# Tracing changes to a nanobody against a PqqD family protein

The target was a PqqD family protein from Enterobacterales: MNEKFFFISEDVKWKEVNESIIIDPDYALNSTAAFVFKRITDGLSNLQIADALSMEFDADISVITADLEDLLQDMQEEKIIKEATQRN

The starting nanobody, numbered sequentially rather than by an antibody scheme, was: EVQLVESGGGLVQAGGSLRLSCAASGFPISDNLMDWYRQAPGKQRVVVASITKRGYRIYSNSVKGRFTISRDNAKNTVYLQMNSLKPEDTAVYYCAAIVILTEEEVQRYWGQGTQVTVSS

Predicted starting complex, target first:
Amino acid sequence: MNEKFFFISEDVKWKEVNESIIIDPDYALNSTAAFVFKRITDGLSNLQIADALSMEFDADISVITADLEDLLQDMQEEKIIKEATQRN
Amino acid sequence: EVQLVESGGGLVQAGGSLRLSCAASGFPISDNLMDWYRQAPGKQRVVVASITKRGYRIYSNSVKGRFTISRDNAKNTVYLQMNSLKPEDTAVYYCAAIVILTEEEVQRYWGQGTQVTVSS
Repeated sequence: MNEKFFFISEDVKWKEVNESIIIDPDYALNSTAAFVFKRITDGLSNLQIADALSMEFDADISVITADLEDLLQDMQEEKIIKEATQRN
Repeated sequence: EVQLVESGGGLVQAGGSLRLSCAASGFPISDNLMDWYRQAPGKQRVVVASITKRGYRIYSNSVKGRFTISRDNAKNTVYLQMNSLKPEDTAVYYCAAIVILTEEEVQRYWGQGTQVTVSS
């Protein structure tokens, strides 16, 4: 998995309610997606999010990596997040 | 100009401890993700610890429970406390920062690295 960073898309309105993330108007992220979303707001890369998920859910890193790639792709396709441009 | 300067590396026996420091200039560490990476001989550079702007700390499985990342925002310095060192921890350790350049651009900056050698 190549290192990538993300921002929450500027057009996305959201709020945190009791550890859940609600995307306007009424789209609640499931617990895994909410955890990943919050780590994106923390500035973590995809690789660091995988480590955080492994710590949080005590799961095999190879399984986490594949699931995370799918989740991040879904969030990009739904325009919830946008991949950051990395300068050298 | 962004600069990161690591110090505190050296030779230590297995089971020993070291504390690495990373002095940052050109940006406030309090606003940025700060990382420690390491690169063992012949291996890829991999992240071992991170601290977010909110203070959330993340560790790789290989160092969890033995290493502690911390920071002193007033000194603009990040630390890595390394306990229970093993020969496999031998590597060059790098401090890194992800700095936001624009609304949609980031850049990673690296320190020069500091050698940690753990003898059996």

All structures and binding effects here were computed, not measured, and would need testing at the bench.

## Y56L/Y59H

In the binder's CDR2, Y56 rested against target R39, while Y59 only grazed target D51 and M55. Predicted affinity was essentially unchanged, so the starting design remained the parent. L56 still met R39, suggesting that this contact did not require a ring, although binder S50 lost its hydrogen bond to target Q48.

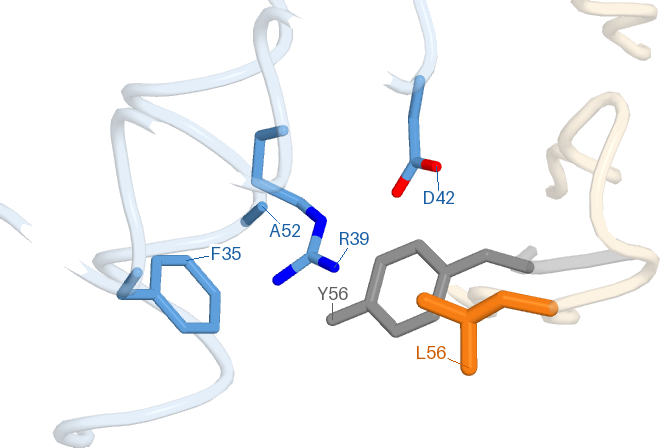
Y56L is shown with the old side chain in gray, the new one in orange, and target F35, R39, D42 and A52 in blue. Each close-up shows one of several predicted models, with close polar atoms joined by dashes; the text follows the consensus of the predictions, so the two can differ.

## S50R/E104D

Binder S50 hydrogen-bonded to target Q48, and E104 in CDR3 made a salt bridge with target K82 and a backbone bond with T85. The design was inferior by the score. It could not be placed reliably on the target, so contacts offered no explanation.

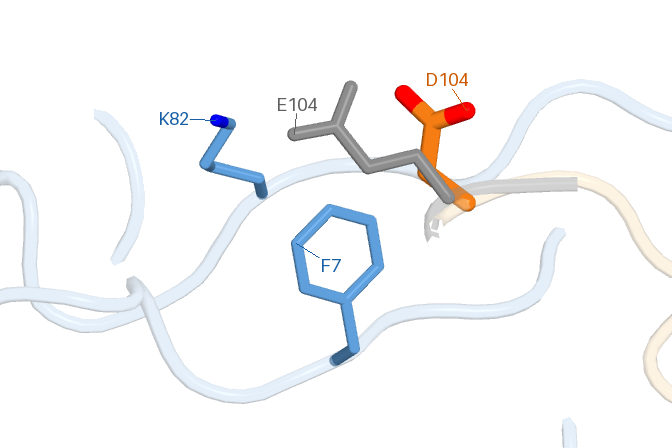
E104D is shown beside target F7 and K82.

## T52I

T52 in CDR2 lay against target D42 and L44. With isoleucine there, predicted affinity fell. The binding geometry was uncertain, but a larger, nonpolar side chain may have been a poor neighbor for the charged D42.

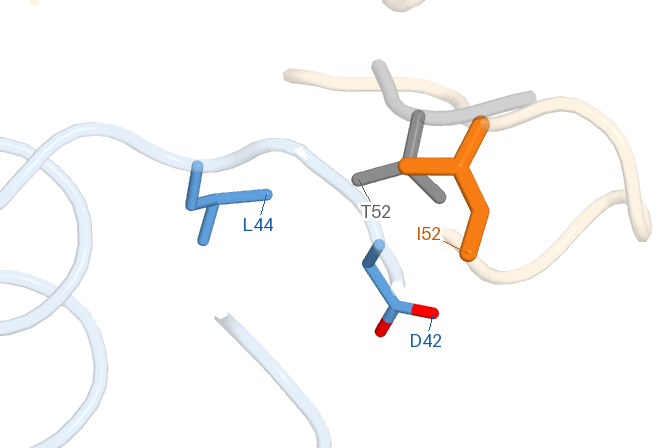
T52I is shown with target D42 and L44.

## K53N/I100V

Binder K53 in CDR2 and I100 in CDR3 had only glancing contacts, with target T41 and F7 respectively. Predicted affinity rose, and this design became the parent. V100 now packed against F7 and N53 brushed target D42, while binder E104 stopped packing on target K82. The improved hydrophobic contact was a plausible cause, but neither change was tested alone.

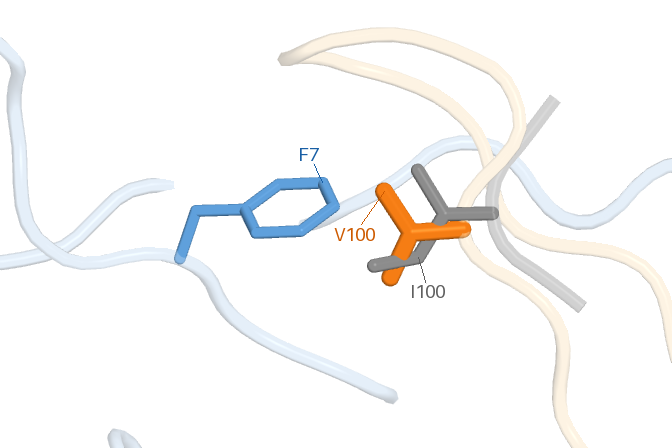
I100V is shown next to target F7.

## Y59H

Binder Y59 still skimmed target D51 and M55. Changing it alone made no appreciable difference by the score, and the parent was kept. H59 had no persistent target contact, suggesting that this position contributed little.

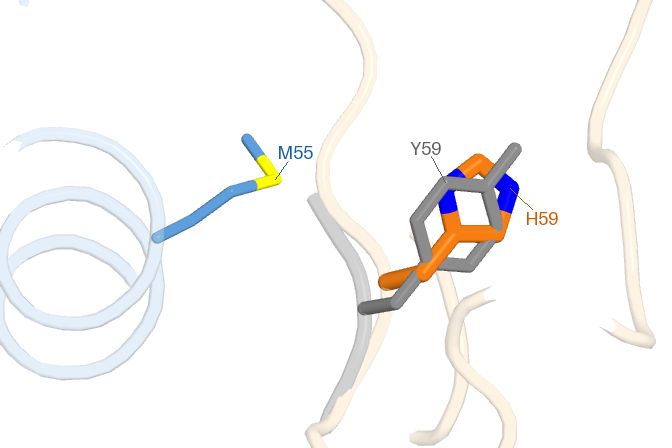
Y59H is shown near target M55.

## V106Y/R108Y

In CDR3, V106 nestled against target F5, F7 and Q86 while its backbone bonded to those of T85 and R87. Binder R108 formed a salt bridge with target E3 and touched F5. Predicted affinity fell sharply, and no dependable arrangement emerged. Tyrosine may have crowded the backbone pairing at 106, and it could not supply the positive charge at 108; either could have been responsible.

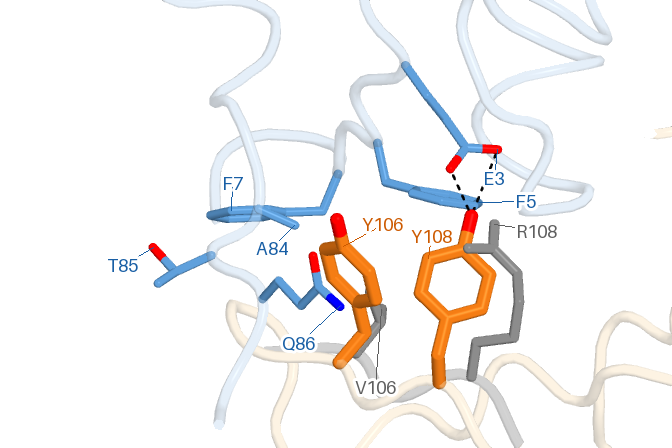
V106Y/R108Y is shown among target E3, F5, F7, A84, T85 and Q86.

## L33I/L101F

L33 in CDR1 touched target L44, and L101 in CDR3 leaned on target R87. This pair proved inferior by the score. Both contacts survived, and I33 also reached target G43. However, binder V100 and V106 lost their packing on target F7, which binder E104 now touched while approaching the like-charged target E10. That rearrangement may have been the cost.

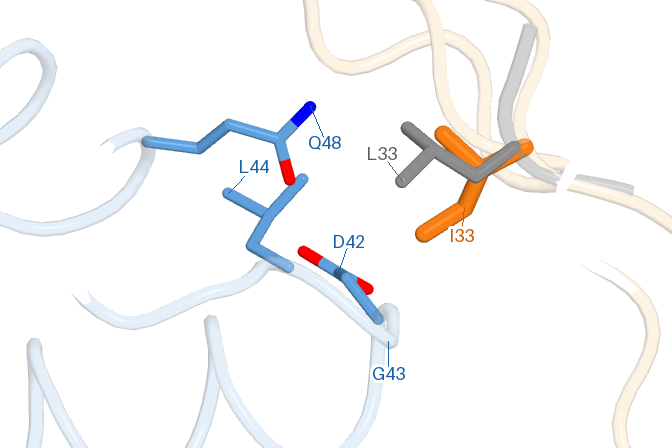
L33I is shown with target D42, G43, L44 and Q48.

## L101Q/R108Y

Binder L101 lay along target R87, and binder R108 engaged target E3 and F5. The result was far inferior by the score, with no trustworthy model of the complex. Both designs containing R108Y had now suffered badly, which pointed toward the E3 salt bridge without isolating it.

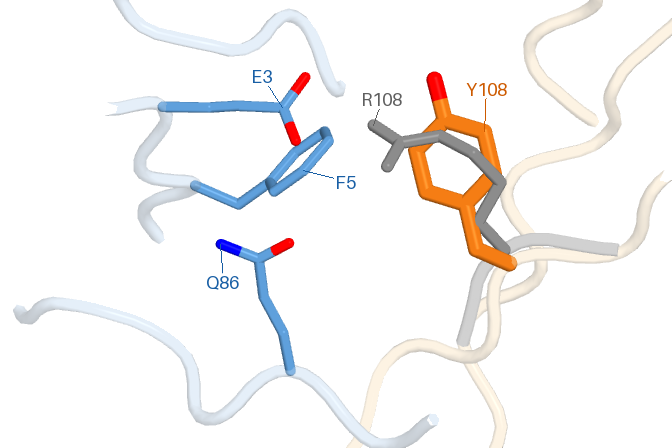
R108Y, laid onto the parent's pose, is shown with target E3, F5 and Q86.

## T52H/E104S

Binder T52 contacted target D42 and L44, whereas binder E104 held target T85 through its backbone. A large fall in predicted affinity followed. The new contacts were unresolved. Excess bulk at 52 would agree with T52I, although E104S might also have contributed.

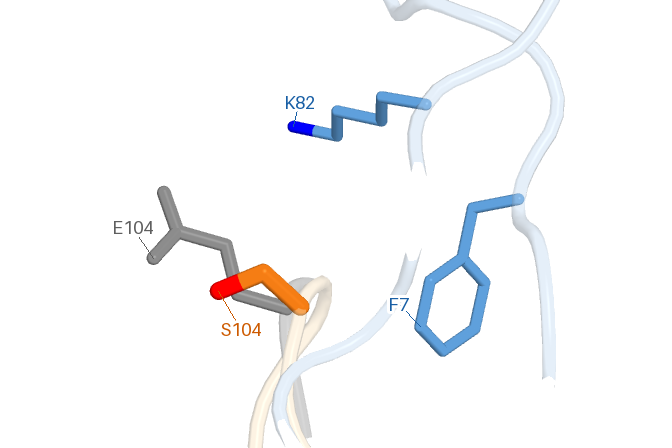
E104S is shown near target F7 and K82.

## I58W

I58 in CDR2 sat against target L44 and the helical residues D51 and A52. Tryptophan made the design far inferior by the score. No reliable pose was found; the broad, rigid ring was probably too large for this spot.

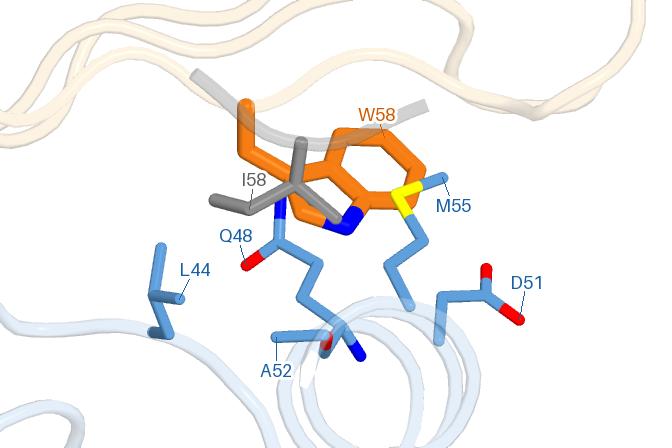
I58W is shown with target L44, Q48, D51, A52 and M55.

## I58L

The same binder isoleucine, touching target L44, D51 and A52, was changed to leucine. Predicted affinity rose, and I58L was carried forward. L58 lay along the target helix at Q48, D51, A52 and M55, while binder Y56 picked up target L44 and binder V106 gained target A84. Leucine matches isoleucine in size but branches farther from the backbone, so the benefit likely came from shape.

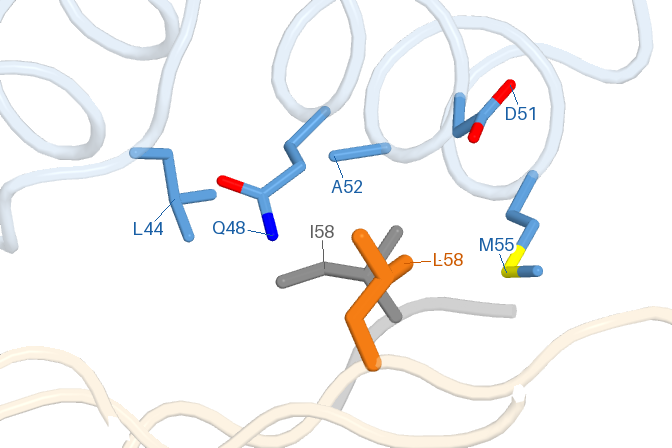
I58L is shown with target L44, Q48, D51, A52 and M55.

## T52R/Y56H

In this parent, binder T52 hydrogen-bonded to target D42 and touched L44, and binder Y56 covered target R39, L44 and A52. The design came out inferior by the score. R52 bonded to target Q48 and the G43 backbone, and H56 to D42, but binder D35 lost its bond to Q48 and binder L33 left L44. The new hydrogen bonds apparently did not repay the contacts they displaced.

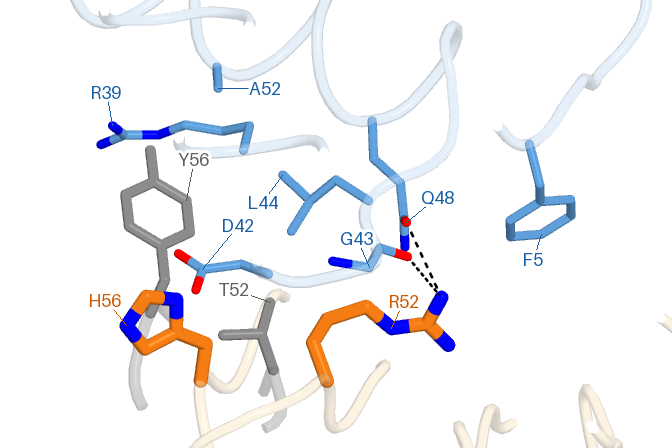
T52R/Y56H is shown among target R39, D42, G43, L44, Q48 and A52.

## R54N

R54 in CDR2 formed salt bridges with target E16 and D42 and a hydrogen bond with T41. Predicted affinity stayed about level, and the parent was retained. N54 simply hydrogen-bonded to D42. The salt bridges may have offered little net benefit, as often happens when charges must give up water to pair.

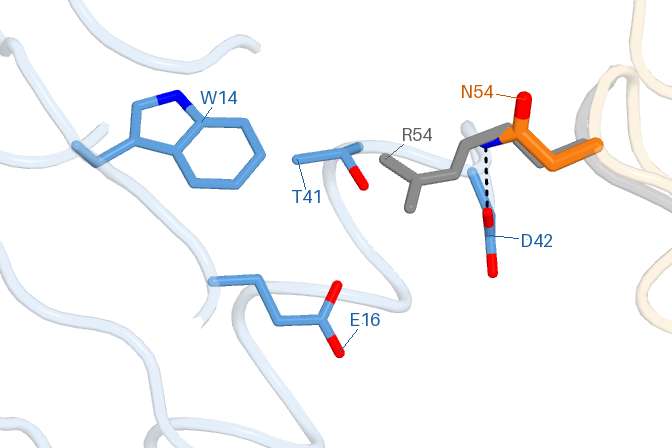
R54N is shown with target W14, E16, T41 and D42.

## R54S/L58H

Binder R54 engaged target E16, T41 and D42, and binder L58 followed the target helix from Q48 to M55. Replacing both lowered predicted affinity. S54 bonded to D42, H58 lacked the Q48 contact, and binder T52 and Y56 both lost target L44. Since R54N had been tolerated, the more polar ring at 58 was the likelier cause.

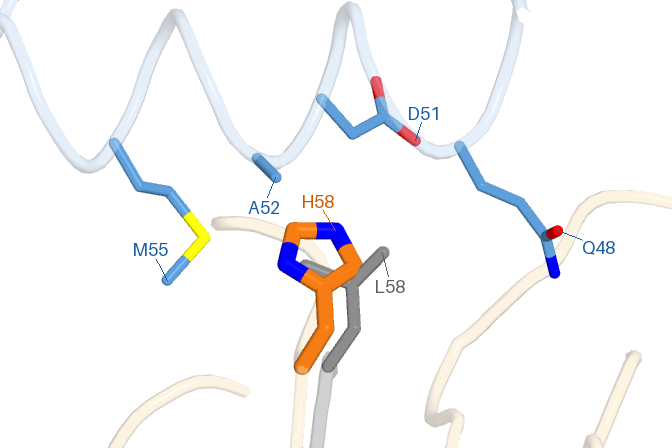
L58H is shown against target Q48, D51, A52 and M55.

## T52S/E104G

Binder T52 met target D42 and L44, while binder E104 paired with target K82 and the T85 backbone. The design was superior by the score and became the parent. S52 kept the hydrogen bond to D42, and G104 kept the backbone bond without the salt bridge. Binder Y56 gained D42, though V100 and V106 lost target F7. Serine may have eased the CDR2 fit, or glycine may have helped by removing an acid near target E10; their effects were not separated.

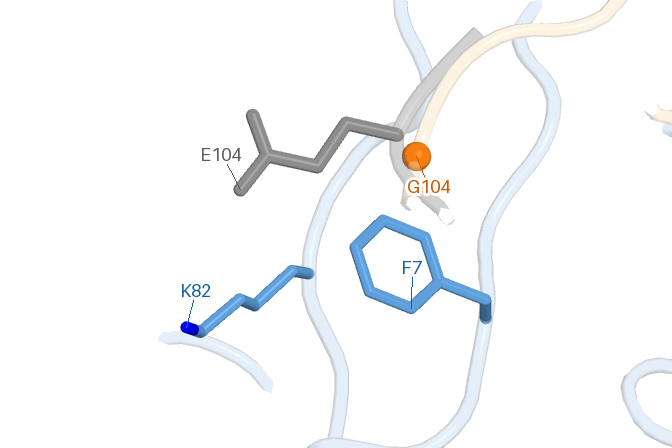
E104G is shown beside target F7 and K82.

## R54D/I98L

Binder R54 bridged the target acids E16 and D42, and I98 in CDR3 touched target F5. Predicted affinity fell. L98 preserved the F5 contact, whereas D54 found a salt bridge with target K38 but sat close to D42. Repulsion between those acids could explain why aspartate fared differently from the similarly sized, neutral asparagine.

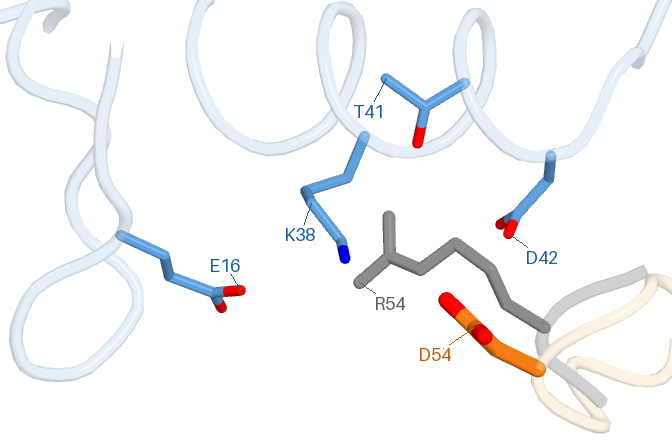
R54D is shown with target E16, K38, T41 and D42.

## S52T/L58I

These changes restored the starting residues at binder S52, which bonded to target D42, and L58, which lay on the target helix. By the score, the design was far inferior. T52 lacked the hydrogen bond, and I58 exchanged target Q48 for L44. Binder Y56 also lost D42 and L44, and binder R54 lost target E16. Positions 52 and 58 seemed to influence how the intervening loop settled.

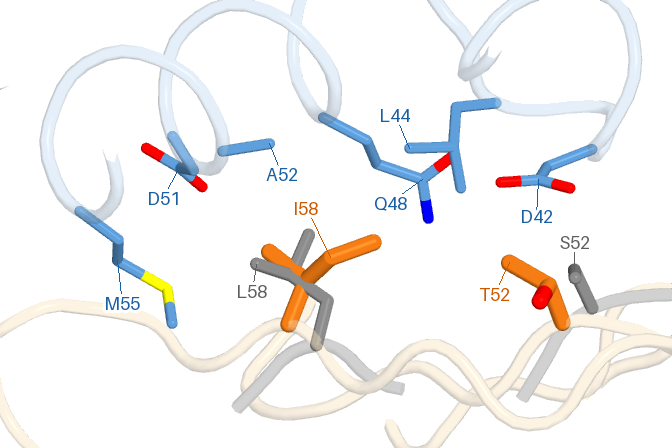
S52T/L58I is shown with target D42, L44, Q48, D51, A52 and M55.

## R54N/I98V

Binder R54 contacted target E16, T41 and D42, and binder I98 rested on target F5. Predicted affinity hardly moved, leaving the parent in place. N54 again bonded to D42 and V98 still reached F5, so smaller residues appeared adequate at both sites.

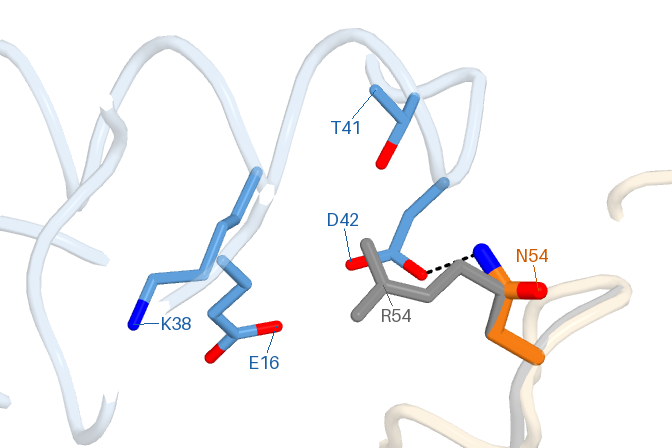
R54N is shown near target E16, K38, T41 and D42.

## D31E/N32Y

Neither D31 nor N32 in CDR1 touched the target consistently. The design was comparable to the parent by the score and was not adopted. The new residues also stayed off the target, and the contacts gained and lost in CDR3 apparently had little net effect.

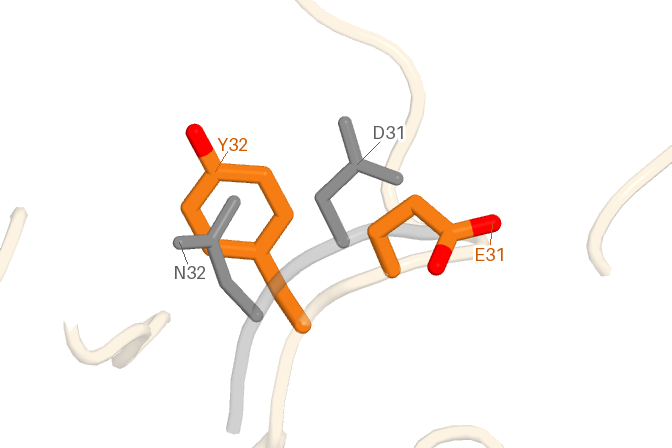
D31E/N32Y is shown with no target residue close enough to draw.

## What the predictions favored

The best design carried T52S/K53N/I58L/I100V/E104G and was far superior to the start by the score, with a confidently modelled interface: EVQLVESGGGLVQAGGSLRLSCAASGFPISDNLMDWYRQAPGKQRVVVASISNRGYRLYSNSVKGRFTISRDNAKNTVYLQMNSLKPEDTAVYYCAAIVVLTEGEVQRYWGQGTQVTVSS

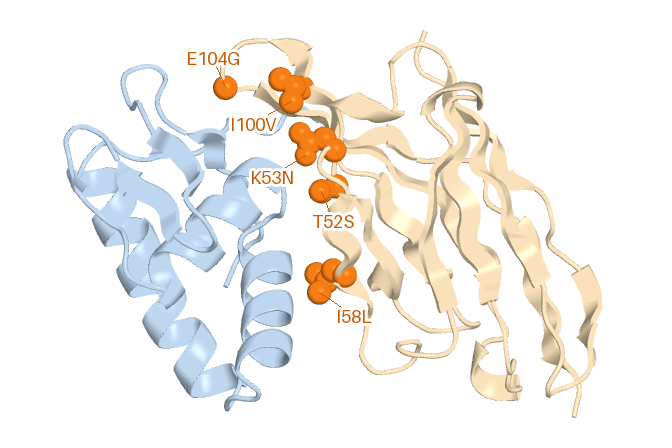
The whole final complex is shown with the target in pale blue, the binder in pale orange, and side chains that differ from the start as orange spheres.

In CDR2, the predictions favored leucine at binder position 58 against the target helix bearing Q48, D51, A52 and M55, the only gain traced to a single change. They also favored a small hydrogen-bonding residue at 52 and arginine or asparagine at 54, both facing target D42. Around these, binder L33 and Y56 covered target L44, and binder D35 and S50 bonded to target Q48.

In CDR3, the favored design paired the backbone of G104 and V106 with that of target T85 and R87, with no side chain needed at 104. It kept modest aliphatic residues at 98 and 106 against target F5, and the positive R108 opposite target E3.

The predictions argued against bulk at binder position 52 and tryptophan at 58. On the weaker evidence of paired changes, they also discouraged histidine at 58, an acid at 54, and tyrosine at 106 or 108. Overall, a close fit that preserved existing hydrogen bonds appeared to matter more than larger side chains.